Side-chain swaps in a nanobody against an Asn/Gln amidotransferase domain-containing protein

The starting design is a nanobody modelled against a largely helical site on an Asn/Gln amidotransferase domain-containing protein from Pentapetalae. All structures and binding effects described here are computed, and however credible, none has been measured.

Target sequence: MFLDITADIFVIIVDRSEIEKMVDKVLADNPEQLKQYRGGKTKLQGYFAGQVMKASKGKANPKLLNQILLEKLNTET

Starting nanobody sequence: QVQLQESGGGLVQPGGSLRLSCAASGSDYEPDLMGWYRQVPGKERELVATILSDGSEIFADSARGRFTISRGNAKNTVYLQMNNLKPEDTAVYYCWSFDYYDPDGATWGQGTQVTVSS

Here is the predicted structure of the unmutated complex.
Amino acid sequence: MFLDITADIFVIIVDRSEIEKMVDKVLADNPEQLKQYRGGKTKLQGYFAGQVMKASKGKANPKLLNQILLEKLNTET
Amino acid sequence: QVQLQESGGGLVQPGGSLRLSCAASGSDYEPDLMGWYRQVPGKERELVATILSDGSEIFADSARGRFTISRGNAKNTVYLQMNNLKPEDTAVYYCWSFDYYDPDGATWGQGTQVTVSS
């Protein structure tokens, strides 16, 4: 039937668009850090991941979060 | 490459306490996020607690008020103090850190068993 697997999936934030929104907000809220990242301080990727994890209350999927961060951090404006 | 080593698990009675330790090692590693997930057999891993480099803490609702997380003086060590343990806290506890070099975005320890039973 509707085994517990489906219910467990809905508890975890696996929706890419929700994580994208959180990443966009974190980057917008931390312009100095973003400038430093793009100037070569690539270890700040961990800092941004931490801010998104706080916003998601720890529910963001780390694999998806990392993919989205890399995409958005390296996108030219 | 980062490596994580957990310790401190064991068998404890309901209402008891345990302290888990996790040490991170690796070249130039200072993780911004370290913490703990747990896994009950047959279920997915779930967050217990995470601590950030700025000292911010994230707790699952089930852990809030009973567990504390702290970072050691050597910034590569994290502790989980678990108080008022209940049978539903029985699980394998995994230390984890965010690892943007890893395709899975995370590095995991081997796990330590915590068993809470009367």

Residues are numbered sequentially along each chain, not by an antibody scheme. In CDR1, Asp32 rests on target Gly46, and Leu33 on target Ala49, Gly50 and Met53. CDR2 gathers around target Lys54, which forms a salt bridge with the binder's Asp54, while framework Leu47 meets target Gly58. CDR3 reaches target Gln45, Ala49, Lys63 and Asn66. Each variant is made from, and compared with, the best design so far, called the parent.

1. Leu33Phe/Ser56Asp/Tyr100Thr/Ala106Ser. Leu33 covers target Ala49, Gly50 and Met53, and Ser56 hydrogen-bonds to target Lys54. Tyr100 touches target Gln45 and bonds through its backbone to target Asn66, while Ala106 grazes target Pro62. The variant is predicted to bind much more tightly and becomes the parent. In a shifted pose, Phe33 covers the same patch, Asp56 forms a salt bridge with target Lys54, and Ser106 has no stable contact. Thr100 makes backbone hydrogen bonds to both Gln45 and Asn66 of the target, and the binder's Trp96 reaches target Pro62. A closer CDR3 fit may contribute, but no swap can be credited alone.

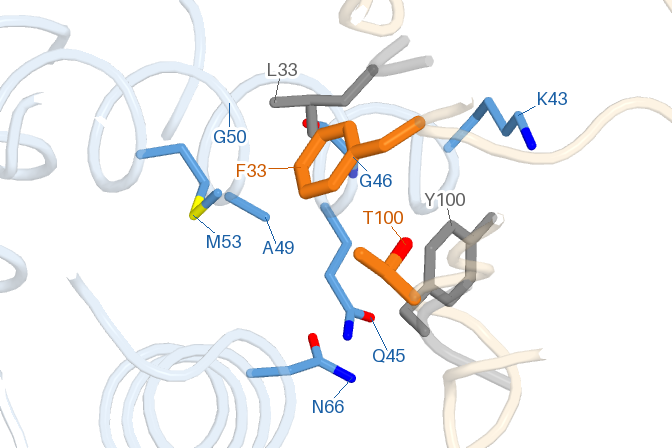
Tyr100Thr and Leu33Phe near target Gln45, Gly46, Ala49, Gly50, Met53 and Asn66, with old side chains gray, new ones orange and target residues blue. Here and below, any dashes link polar atoms that lie close in one sampled model; a bond that most other predictions lack is treated as absent in the text.

2. Phe98Tyr. In CDR3, Phe98 lies against target Pro62, Lys63 and Asn66. The modelled interface deteriorates, and the parent stays. Tyr98 keeps these contacts and adds hydrogen bonds to target Asn66 and the backbone of target Pro62, but the binder's Ser53 loses its bond to the backbone of target Gly46. The new bonds may not repay the cost of shielding a hydroxyl from water.

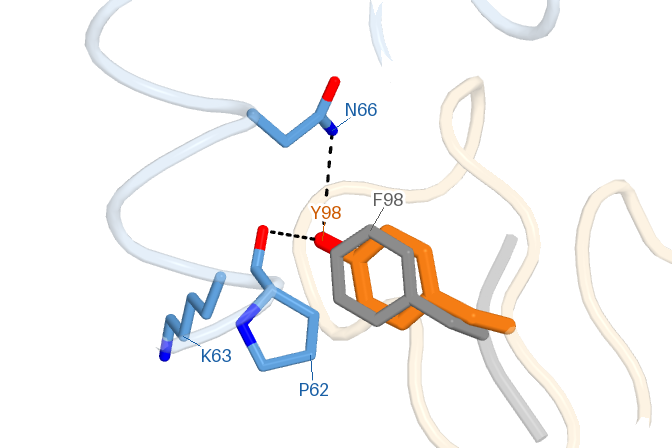
Phe98Tyr beside target Pro62, Lys63 and Asn66.

3. Phe33Leu/Ser53Arg/Thr100Tyr/Tyr101Arg. Phe33 covers its nonpolar patch, Ser53 bonds to the backbone of target Gly46, Thr100 links target Gln45 and Asn66, and Tyr101 bonds to target Thr42 and the backbone of target Lys43. Predicted binding is about the same, so the parent is retained. The pose moves: Leu33 keeps the patch, Tyr100 lies on target Thr42, Lys43 and Gln45 without the backbone bonds, and neither arginine finds a lasting partner. New packing elsewhere, including the binder's Tyr37 on target Pro62, may offset the losses.

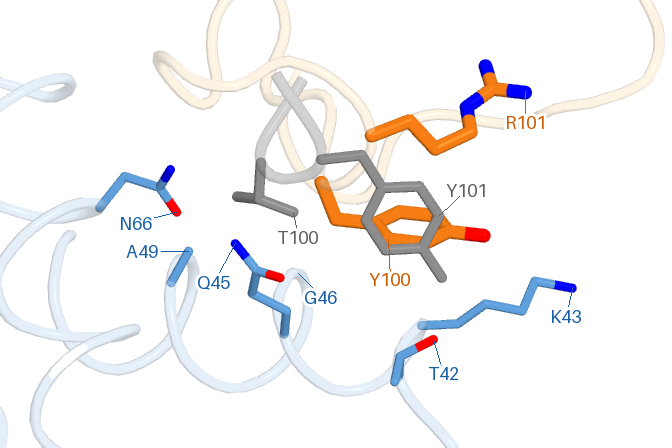
Thr100Tyr and Tyr101Arg near target Thr42, Lys43, Gln45 and Asn66.

4. Glu30Asn/Ile58Arg/Phe98Met/Thr100Val. Glu30 only brushes target Lys43, whereas Ile58 packs against target Met53 and Lys54. Phe98 and Thr100 together span target Gln45, Gly46, Pro62, Lys63 and Asn66. Binding is predicted to be far weaker, and the swaps are discarded. No reliable pose emerges. Altering several packing residues at once, and placing a positive charge near target Lys54, could both be costly.

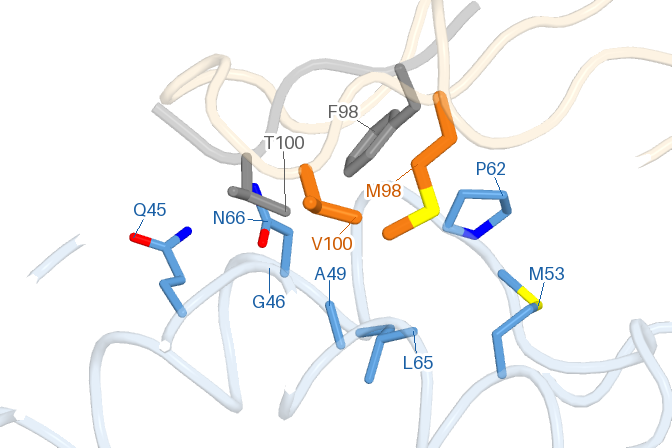
Thr100Val and Phe98Met with target Gln45, Gly46, Pro62 and Asn66.

5. Tyr101Gln. The CDR3 residue Tyr101 rests on target Thr42, hydrogen-bonding to it and to the backbone of target Lys43. The modelled interface improves, and this variant becomes the parent. Gln101 bonds instead to the backbone of target Thr42 and to target Gln45. A flexible amide, able to donate and accept hydrogen bonds, probably suits this polar edge better than a rigid ring.

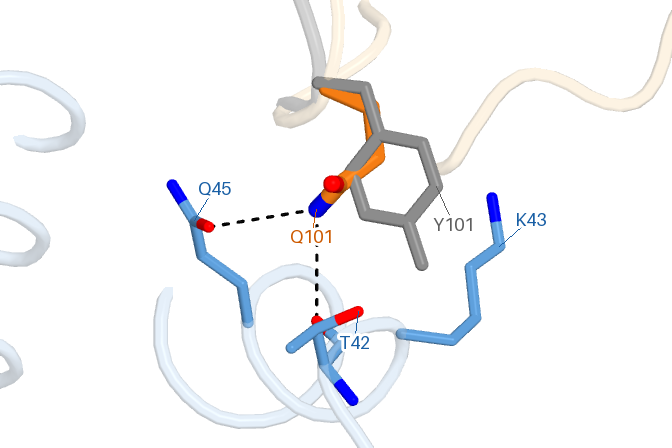
Tyr101Gln beside target Thr42, Lys43 and Gln45.

6. Asp56Leu. In CDR2, Asp56 packs against target Lys54 and forms a salt bridge with it. The variant is predicted to bind more tightly and is carried forward as the parent. Leu56 settles on target Gly50, while the binder's Asp54 also loses its salt bridge and Ser53 its hydrogen bond. Glycine leaves the helix surface open, and covering it with a nonpolar side chain may be worth more than ion pairs that compete with water.

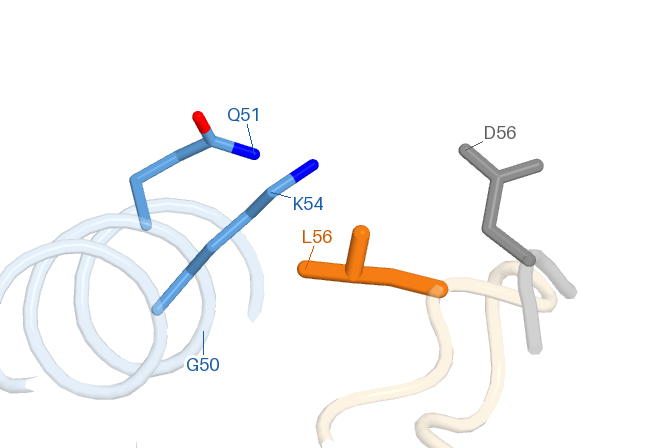
Asp56Leu near target Gly50, Gln51 and Lys54.

7. Asp32Ser/Phe33Tyr/Ile58Val/Asp104Asn. Asp32 touches target Gly46, Phe33 and Ile58 share target Met53, and Asp104 pairs with target Lys63. Predicted binding falls sharply, leaving the parent in place. The model gives no dependable pose. Removing a salt bridge, trimming a packing residue and bringing a hydroxyl to a nonpolar patch are all possible causes that cannot be separated here.

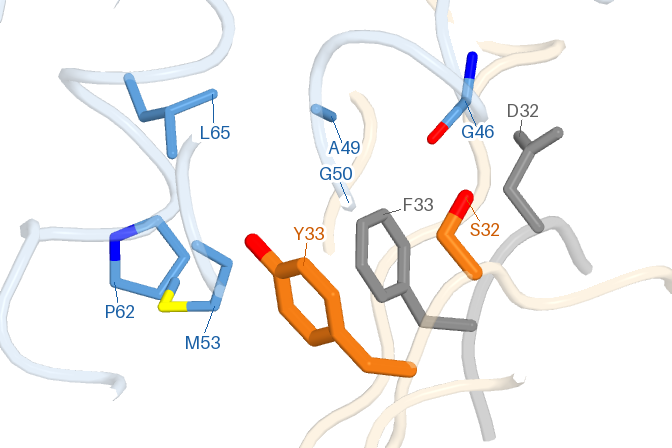
Phe33Tyr and Asp32Ser with target Gly46, Ala49, Gly50 and Met53.

8. Phe98Ile. The Phe98 ring contacts target Pro62, Lys63 and Asn66. This variant is predicted to bind much more weakly and is dropped. It cannot be placed on the target with confidence. Hydrophobicity alone seems insufficient: short, branched isoleucine probably cannot replace a flat ring against proline and the lysine's aliphatic stem.

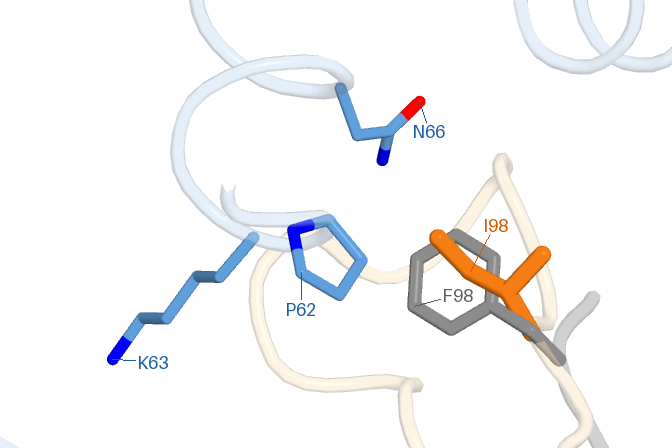
Phe98Ile with target Pro62, Lys63 and Asn66.

9. Leu52Phe. In CDR2, Leu52 sits on target Gly50. The modelled interface deteriorates greatly, and Leu52 is kept. Phe52 only skims target Gly46 and Tyr47, and the binder's Phe33 loses target Met53. The ring appears too large for the space over the glycine and may disturb neighbouring packing.

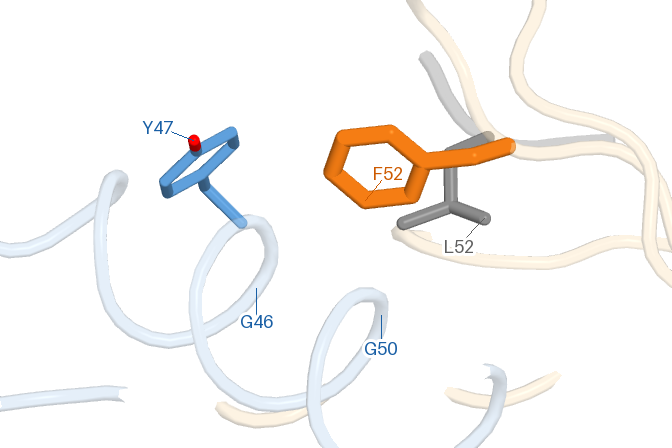
Leu52Phe near target Gly46, Tyr47 and Gly50.

10. Leu56Gly. Leu56 also covers target Gly50. Weaker binding is predicted, so the parent stands. Gly56 makes only glancing contact with target Lys54, although the binder's Asp54 regains its salt bridge to that lysine. As in variant 6, nonpolar cover seems more valuable than the ion pair, and glycine may also loosen the loop.

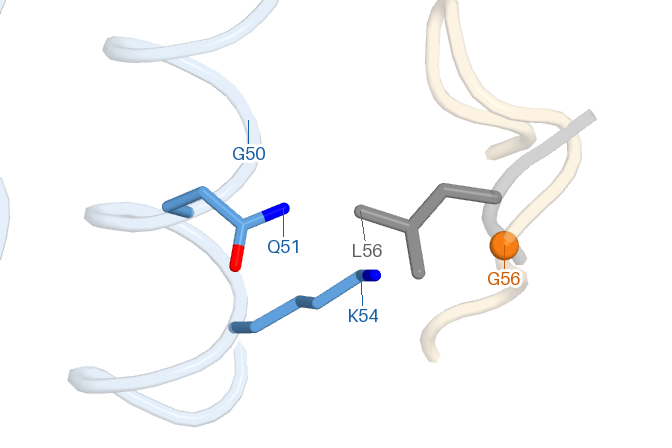
Leu56Gly near target Gly50, Gln51 and Lys54.

11. Thr100Tyr. Thr100 packs against target Gln45, Gly46 and Asn66, with backbone hydrogen bonds to the first and last. The variant is predicted to bind far more weakly and is set aside. No trustworthy pose is found. Tyrosine is accommodated in the starting design and variant 3, but with other neighbours and in other poses, so the parent's arrangement probably depends on a compact residue here.

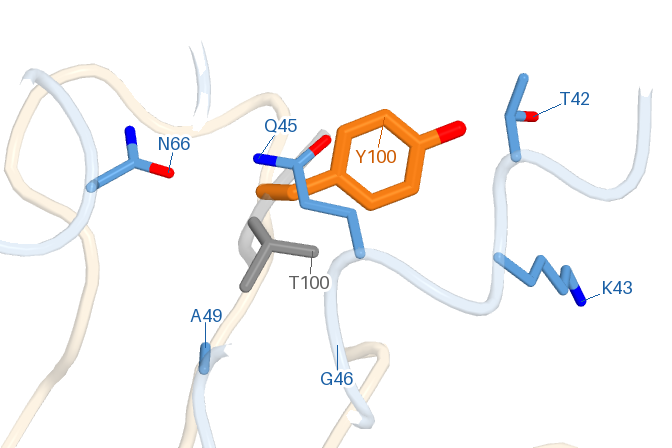
Thr100Tyr with target Thr42, Lys43, Gln45, Gly46 and Asn66.

12. Leu56Val/Phe98Tyr/Pro103Asp/Ser106Phe. Leu56 lies on target Gly50 and Phe98 on target Pro62, Lys63 and Asn66. Pro103 and Ser106 are barely in reach of target Lys63 and Pro62, respectively. The modelled interface deteriorates, and none of the swaps is kept. Val56 meets target Lys54 instead of Gly50, Tyr98 bonds to target Asn66, and Asp103 has no stable partner. Phe106 spreads over target Thr6, Phe10, Pro62 and Lys63, but the pose shifts and the binder's Leu47 leaves target Gly58. The added surface apparently fails to compensate for displaced packing.

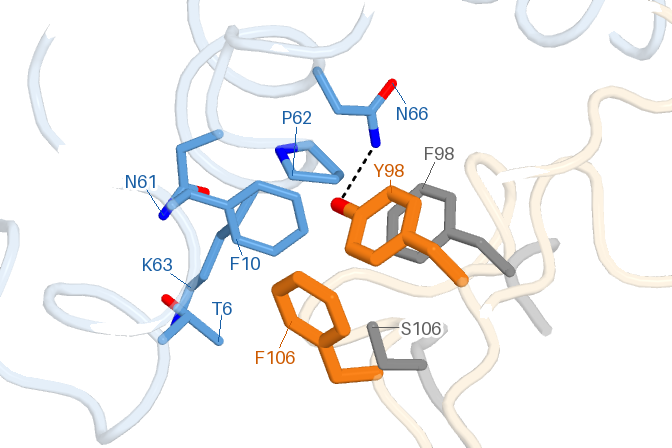
Phe98Tyr and Ser106Phe near target Thr6, Phe10, Pro62, Lys63 and Asn66.

13. Leu56Ser/Thr100Tyr/Gln101Ser/Pro103Asp. Leu56 covers target Gly50, Thr100 and Gln101 hydrogen-bond across target Thr42, Gln45 and Asn66, and Pro103 grazes target Lys63. Much weaker binding is predicted, and the parent remains. In the altered pose, Tyr100 touches target Gln45 and Gly46 without backbone bonds, Ser101 holds nothing steadily, and Ser56 and Asp103 hardly reach the target. Thr100Tyr could suffice, given variant 11, though the other losses may add to it.

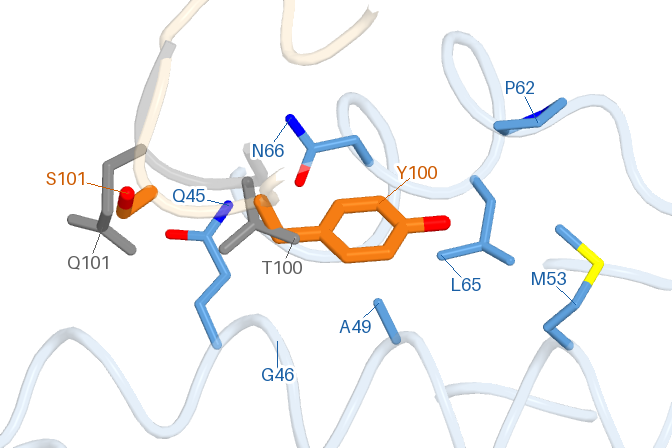
Thr100Tyr and Gln101Ser near target Gln45, Gly46, Ala49 and Asn66.

14. Leu52Tyr. Leu52 rests against target Gly50. The modelled interface deteriorates severely, and the swap is rejected. Tyr52 hydrogen-bonds to the backbone of target Lys43 and Leu44, but the nanobody shifts. Its Asp32 loses target Gly46, its Phe33 loses target Met53, and its Arg64 approaches the like-charged target Lys54. As with phenylalanine, the ring seems to displace more useful contacts than it makes.

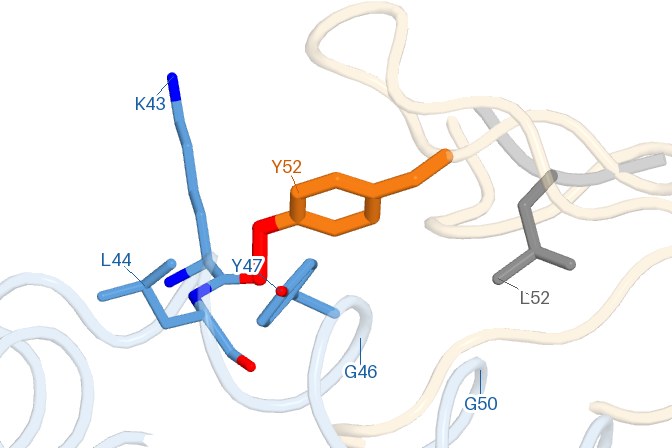
Leu52Tyr near target Lys43, Leu44, Gly46 and Gly50.

15. Phe98Tyr. The swap from variant 2 recurs in the present parent, where Phe98 still contacts target Pro62, Lys63 and Asn66. Predicted binding is essentially unchanged, and Phe98 stays. Tyr98 packs against and bonds to target Asn66 but leaves the other two residues. The hydrogen bond may roughly balance the lost packing; in neither parent does the hydroxyl offer an advantage.

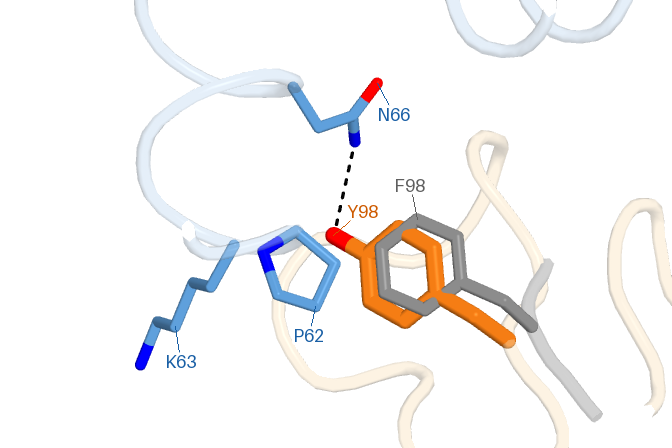
Phe98Tyr beside target Pro62, Lys63 and Asn66.

16. Thr100His. Thr100 lies against target Gly46, its backbone bridging target Gln45 and Asn66. The variant is predicted to bind much more weakly and does not replace the parent. His100 keeps the bond to target Asn66 and reaches target Lys43, but loses the bond to target Gln45. As the pose shifts, the binder's Leu56, Phe98 and Gln101 lose hold of target Gly50, Lys63 and Thr42, respectively. A ring again seems too bulky for this arrangement.

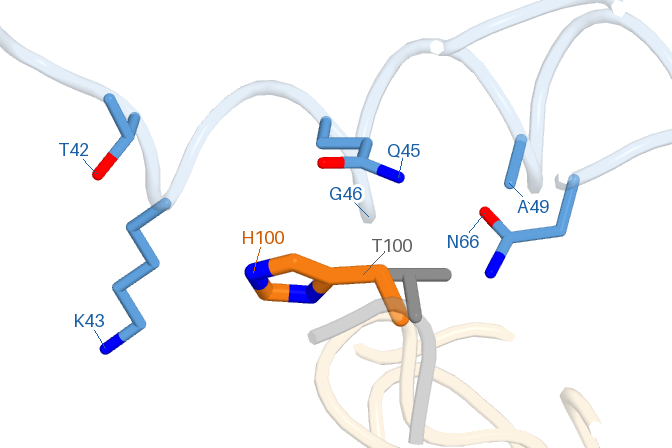
Thr100His near target Thr42, Lys43, Gln45, Gly46 and Asn66.

The best design overall is variant 6, which carries Leu33Phe/Ser56Leu/Tyr100Thr/Tyr101Gln/Ala106Ser relative to the start. It is predicted to bind much more tightly than the starting design, with a confidently modelled interface.

Final nanobody sequence: QVQLQESGGGLVQPGGSLRLSCAASGSDYEPDFMGWYRQVPGKERELVATILSDGLEIFADSARGRFTISRGNAKNTVYLQMNNLKPEDTAVYYCWSFDTQDPDGSTWGQGTQVTVSS

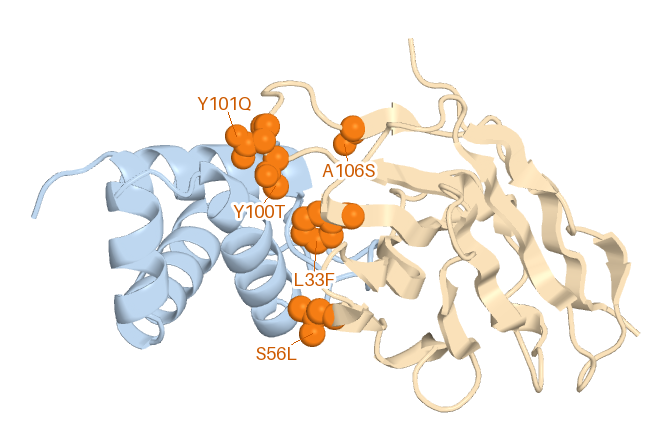
The final complex, with the target pale blue, the nanobody pale orange and side chains that differ from the start as orange spheres.

The predictions favor nonpolar cover for the target helix around Ala49, Gly50 and Met53. Leucines at binder positions 52 and 56 serve best among the residues tried, flanked by Phe33 and Ile58, whose individual contributions are not isolated. Target Pro62 and Lys63 appear to want an aromatic ring at position 98, preferably phenylalanine, accompanied by the binder's Trp96 and a salt bridge from Asp104. At the polar edge formed by target Thr42, Gln45 and Asn66, the models favor compact threonine at position 100, with its backbone hydrogen bonds, and glutamine at 101. They disfavor rings at 52 and, in the final arrangement, at 100, as well as isoleucine at 98 and glycine at 56. Extra hydrogen bonds, or salt bridges to target Lys54, bring no predicted benefit when they come at the expense of this packing.